The binder covered a surface of the Nanoarchaeum equitans peroxiredoxin (thioredoxin domain) made up of a β-strand, the loop after it and a neighbouring helix. The binder's first strand paired with the target strand, while its first helix lay across the loop and helix.

Target sequence: VVLGQKFPEVEVQTTHGRMRLPDHYRGKWFVLFSHPADFTPVCTTEFVEFARNYDKFKAMNTELIGLSIDQVFSHIKWIEWIKEKFNVEIPFPVIADDQGELARMLGMISPYKGTNTVRAVFIVDPEGYIRAMLYYPQETGRNIPEILRLVEALQT

Starting 90-residue minibinder: GNSAEKLSLFDILLRFFARYIKSGDEDDIDDEEFLREVRNSPNFKQSGRIELLSKKGGPLTLEVDADDPDLTPERLLEKARKFLRDYLNN

All structures and binding changes here came from prediction, not measurement. Each step made substitutions in the binder and was compared with the baseline, the best design up to that point.

## Step 1: Ala18→Val

Benchmarked against the baseline, Ala18→Val ranked lower for predicted binding. Alanine, in the binder's first helix, rested on target Arg149. Valine also reached target Leu150, but binder Arg15 stopped packing against target Glu146, and binder Phe10 left target Tyr135. The branched side chain may have been too bulky between the helices.

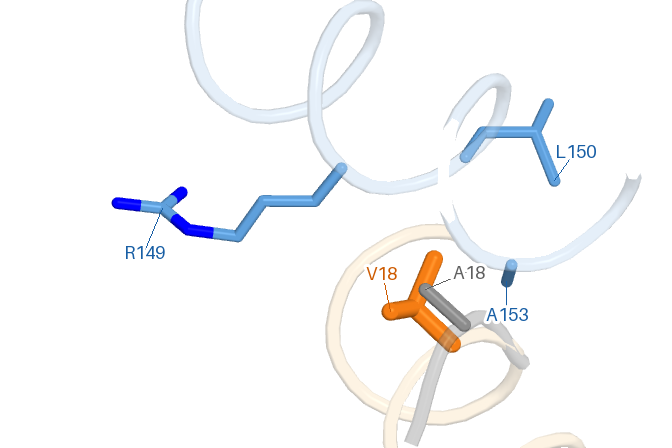
Ala18→Val beside target Arg149, Leu150 and Ala153, with the old side chain gray, the new one orange and target residues blue. Only one of the repeated predictions is pictured each time, with dashes for its possible hydrogen bonds; the description keeps to bonds found in a majority of the models.

## Step 2: Asp11→Lys

For this binder, Asp11→Lys was predicted to hinder binding. From the same helix, aspartate packed against target Asn143 and hydrogen-bonded to its backbone. Lysine kept only the packing. Its amine cannot accept a hydrogen bond, which plausibly explains the decline.

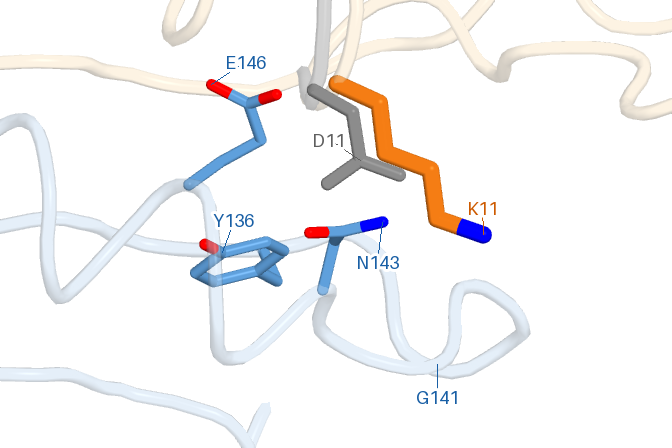
Asp11→Lys near target Tyr136, Gly141, Asn143 and Glu146.

## Step 3: Positions 10, 18, 52 and 59

Together, Phe10→Tyr, Ala18→Glu, Leu52→Phe and Pro59→Asp left the binder with far weaker predicted binding. Tyrosine held target Tyr136 and Pro137 but lost Tyr135, and glutamate brought a like charge close to target Glu146. On the binder's strands, Phe52 extended from target Ala132 to Leu134 and Leu150, while Asp59 settled against target Leu3, which proline had only grazed. Charge repulsion may have outweighed the added packing, but no substitution was isolated.

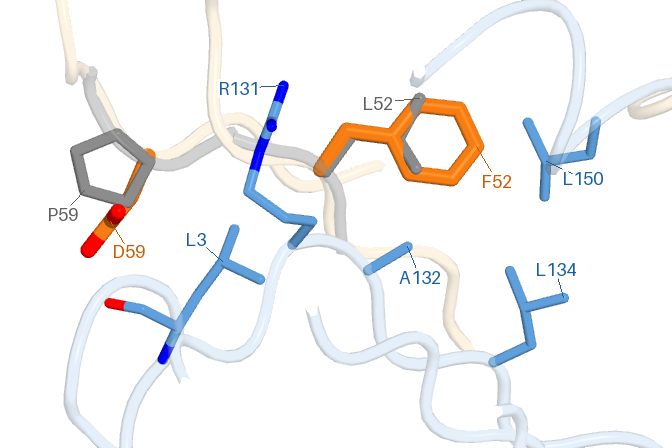
Leu52→Phe and Pro59→Asp with target Leu3, Ala132, Leu134 and Leu150.

## Step 4: Phe10→Arg

Next to the baseline, the Phe10→Arg variant was modelled to bind far worse. Phenylalanine, early in the first helix, lay against target Tyr135, Tyr136 and Pro137, whereas arginine touched only Tyr136. A flexible, charged side chain was probably a poor partner for this patch of rings.

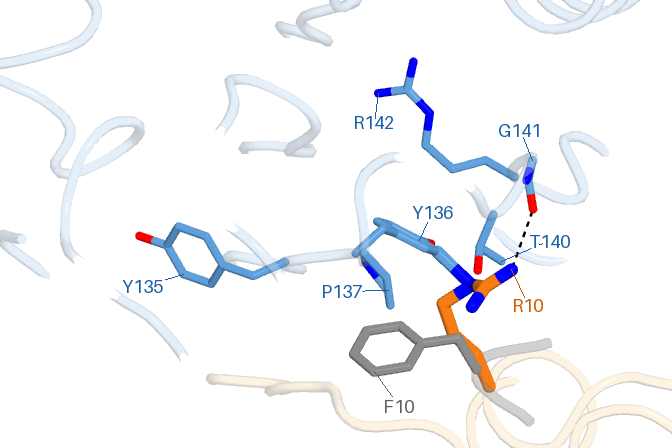
Phe10→Arg beside target Tyr135, Tyr136 and Pro137.

## Step 5: Glu51→Asp

Against the baseline, Glu51→Asp roughly tied on predicted binding. Both residues packed against target Leu3 and Met133 and formed a backbone hydrogen bond with Met133. Strand pairing uses main-chain atoms, which may be why a shorter side chain made little difference.

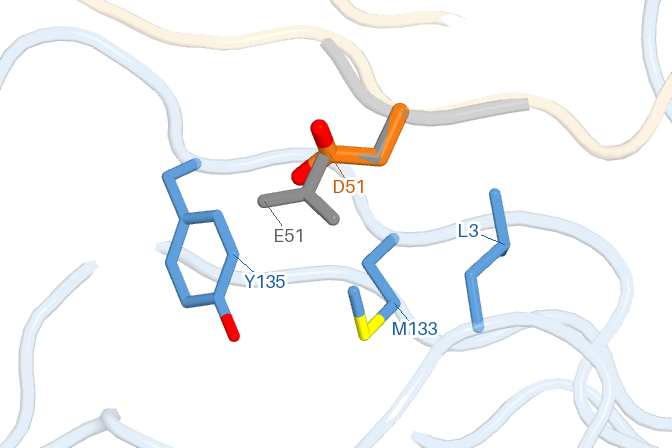
Glu51→Asp with target Leu3, Met133 and Tyr135.

## Step 6: Positions 10, 49, 50 and 52

The variant carrying Phe10→Leu, Arg49→Thr, Ile50→Thr and Leu52→Pro ranked far lower for predicted binding. It could not be placed reliably on the target, so its contacts were unknown. In the baseline, binder Arg49 paired with the backbone of target Tyr135, and binder Ile50 and Leu52 packed on target Leu134 and Ala132. Proline tends to disrupt strands and threonine offers less hydrophobic surface than isoleucine, but any of the four could have contributed.

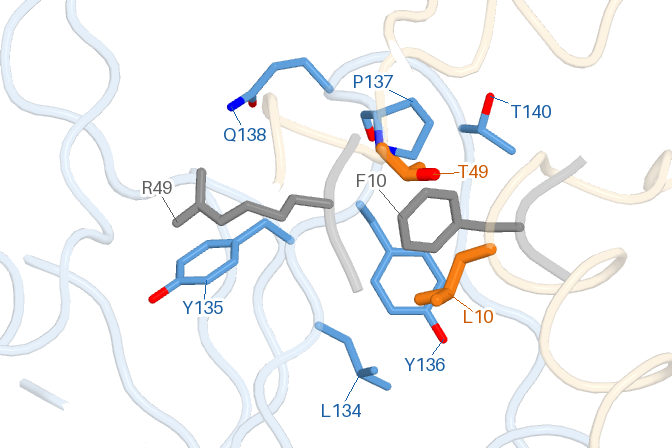
Phe10→Leu and Arg49→Thr, laid onto the earlier design's pose, near target Leu134, Tyr135, Tyr136 and Pro137.

## Step 7: Positions 10, 11, 14 and 49

Combining Phe10→Tyr, Asp11→Glu, Leu14→His and Arg49→Asn was predicted to hinder binding severely. Again, no dependable binding arrangement emerged. The original residues had met target Tyr135 through Pro137, Asn143 and Leu134, the last through Leu14 of the binder's helix. Altering them all at once may have unsettled that region, though their separate effects remained unknown.

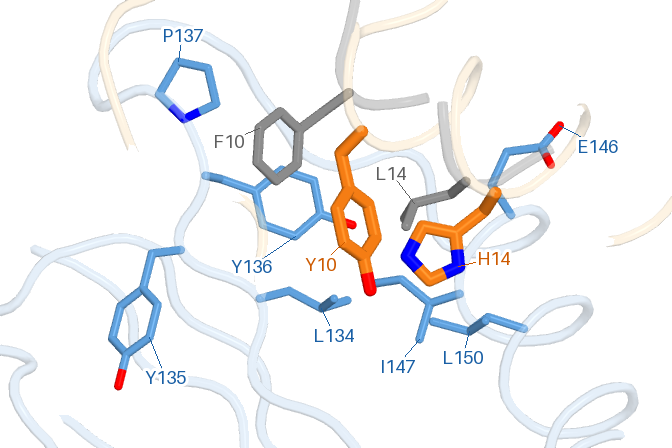
Phe10→Tyr and Leu14→His, laid onto the earlier design's pose, near target Leu134, Tyr136, Pro137 and Leu150.

## Step 8: Asp11→Asn

Asp11→Asn left predicted binding about as tight as before. Asparagine retained the packing and backbone hydrogen bond at target Asn143, and added a bond to the backbone of target Gly141. Taken with the lysine result, this suggested that a short hydrogen-bonding side chain mattered more than negative charge.

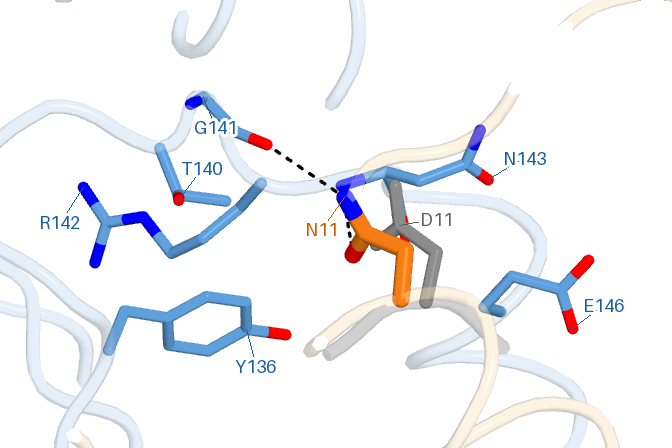
Asp11→Asn beside target Gly141, Arg142 and Asn143.

## Step 9: Leu14→Thr

Next to the baseline, the Leu14→Thr variant was predicted to bind better. Leucine had packed on target Leu134; threonine instead met target Glu146 and Leu150 and hydrogen-bonded to Tyr136. Binder Leu7 gained contact with target Asn143, and binder Ala18 with target Leu150, although binder Phe10 left target Tyr135. A smaller, partly polar residue may have let the helix seat better on this mixed surface. The substitution was carried forward.

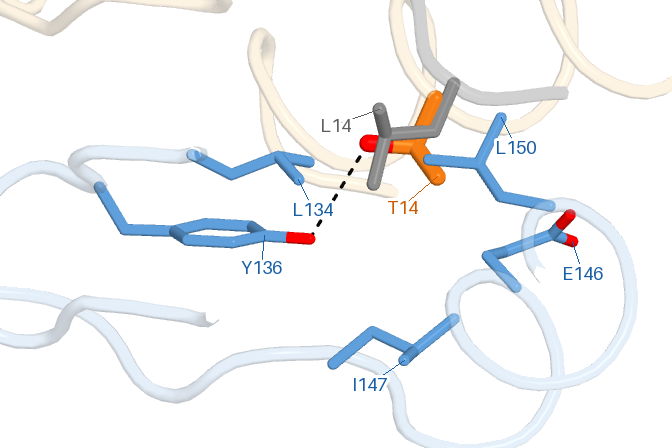
Leu14→Thr among target Leu134, Tyr136, Glu146 and Leu150.

## Step 10: Phe10→Ile

Against the new baseline, Phe10→Ile won on predicted binding. Isoleucine packed on target Tyr136 and Pro137, just as phenylalanine had. Binder Ser8 gained contact with target Pro137, while binder Gln46 lost its hydrogen bond to target Thr140. The contacts did not clearly explain the gain, though a compact hydrophobic group may have fitted better. Ile10 joined the baseline.

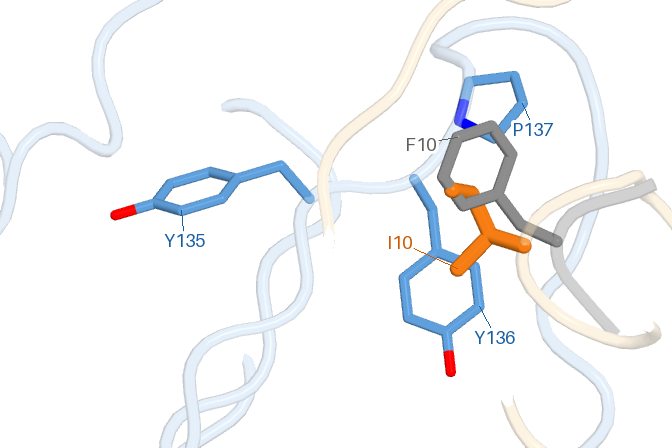
Phe10→Ile beside target Tyr135, Tyr136 and Pro137.

## Step 11: Ser54→Gly

The Ser54→Gly variant ranked about level with the baseline for predicted binding. Neither residue, in the binder's first strand, made steady contact with the target. Serine stayed.

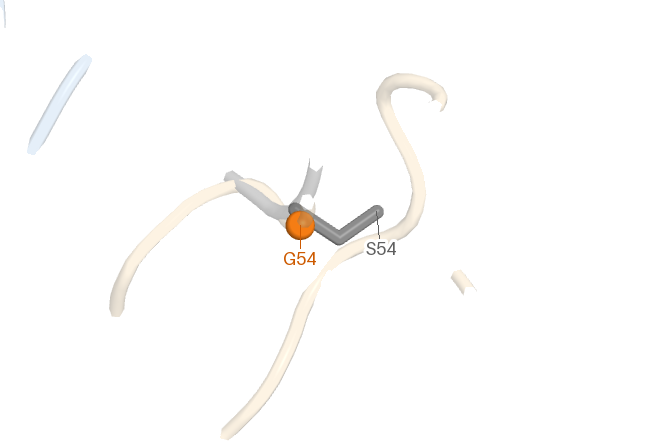
Ser54→Gly, with no target residue close enough to draw.

## Step 12: Ala18→Val

With Ile10 and Thr14 now present, Ala18→Val was predicted to hinder binding greatly. Alanine already touched target Arg149 and Leu150, and valine added Ala153. As in step 1, more contact came with a poorer result, suggesting that the helices left room for little beyond a methyl group.

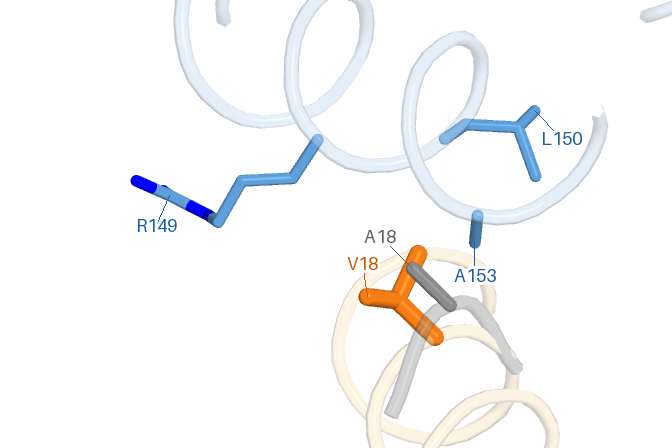
Ala18→Val against target Arg149, Leu150 and Ala153.

## Step 13: Arg15→Tyr

Arg15→Tyr left the binder with weaker predicted binding. Arginine reached from the first helix to form a salt bridge with target Glu146. Tyrosine still packed there but lacked the positive charge, the likeliest reason for the drop. Binder Ser8 also lost touch with target Pro137.

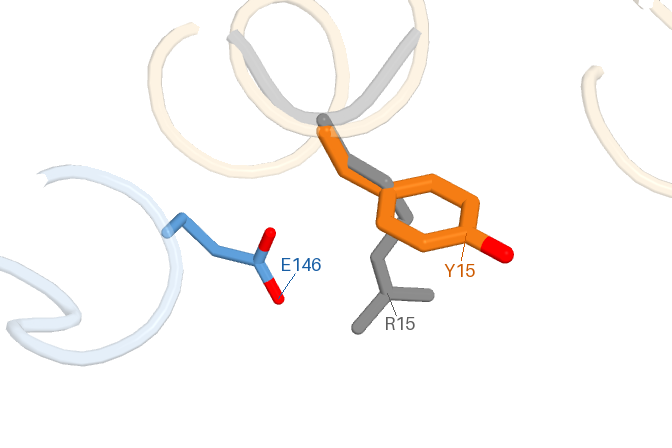
Arg15→Tyr beside target Glu146.

## Step 14: Ile21→Asn

Compared with the baseline, the Ile21→Asn variant was computed to bind worse. Isoleucine, late in the first helix, packed on target Ala153, which asparagine scarcely reached. Binder Ala18 also left target Leu150, and binder Lys22 lost its salt bridge to target Glu152. Removing the hydrophobic contact probably loosened this end of the helix.

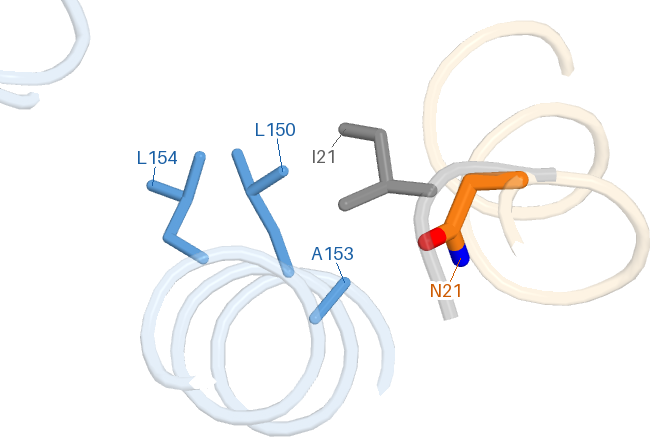
Ile21→Asn near target Leu150, Ala153 and Leu154.

## Step 15: Positions 19, 20, 44 and 54

Against the baseline, the combination of Arg19→Lys, Tyr20→Phe, Phe44→Met and Ser54→Gly won on predicted binding. These positions, two in the first helix, one in a loop and one in the first strand, had no steady target contact before or after. Binder Leu53 lost its packing on target Arg131, and the contacts did not explain the gain. Ser54→Gly alone had been neutral, and the others were never separated. All four were kept.

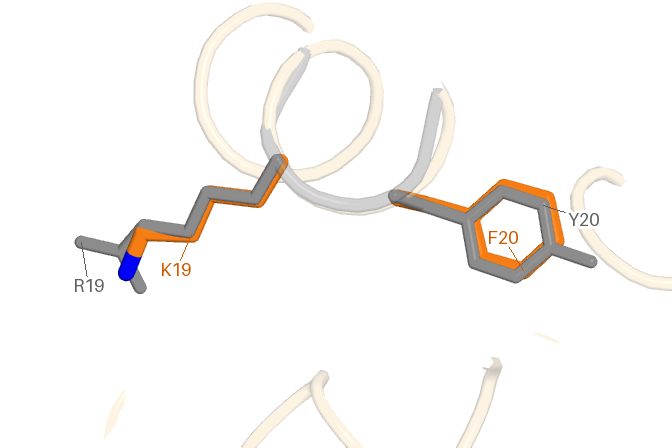
Arg19→Lys and Tyr20→Phe, with no target residue close enough to draw.

## Step 16: Glu78→Ala

The Glu78→Ala variant ranked about equal to the baseline for predicted binding. This position in the binder's third helix made no steady target contact with either side chain. Glutamate stayed.

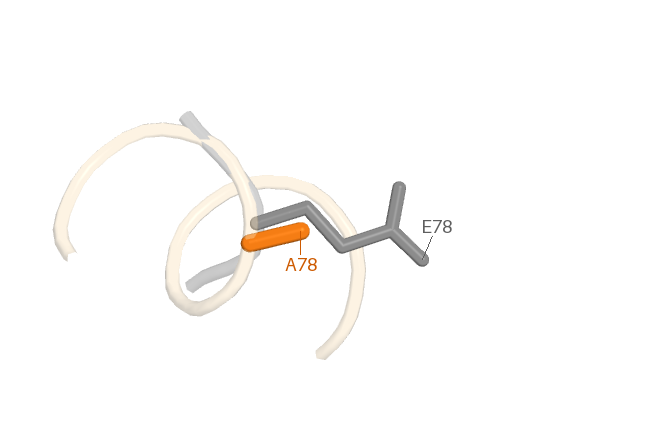
Glu78→Ala, with no target residue close enough to draw.

## The final design

The best design came from step 15 and carried Phe10→Ile, Leu14→Thr, Arg19→Lys, Tyr20→Phe, Phe44→Met and Ser54→Gly. Its predicted binding was far better than the starting design's, with a confidently modelled interface.

Final sequence: GNSAEKLSLIDILTRFFAKFIKSGDEDDIDDEEFLREVRNSPNMKQSGRIELLGKKGGPLTLEVDADDPDLTPERLLEKARKFLRDYLNN

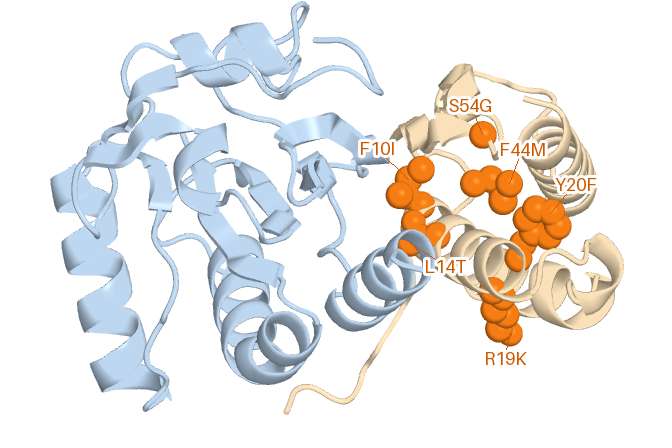
The whole final complex, with the target pale blue, the binder pale orange and side chains that differ from the start as orange spheres.

## What this target wants

The predictions favored compact side chains along the binder's first helix: hydrophobic isoleucine at 10 against target Tyr136 and Pro137, threonine at 14 against target Glu146 and Leu150, and alanine at 18 against target Arg149 and Leu150. Thr14's hydrogen bond was not seen in the final model, so its fit may have mattered more. They also favored aspartate or asparagine at 11 for the backbone of target Asn143, arginine at 15 for target Glu146, and a hydrophobic residue at 21 for target Ala153. Binder Lys22 supplied a further salt bridge to target Glu152, but was never varied.

In the binder's strand, Arg49 and Glu51 paired with the backbones of target Tyr135 and Met133, and position 51 tolerated aspartate. Hydrophobic Ile50 covered target Leu134, Leu52 covered target Ala132 and Leu150, and Leu53 met target Leu3 and Gly4.

The predictions argued against arginine at binder position 10, lysine at 11, tyrosine at 15, valine at 18 and asparagine at 21. Glutamate at 18 and proline at 52 were chemically suspect, but appeared only alongside other substitutions.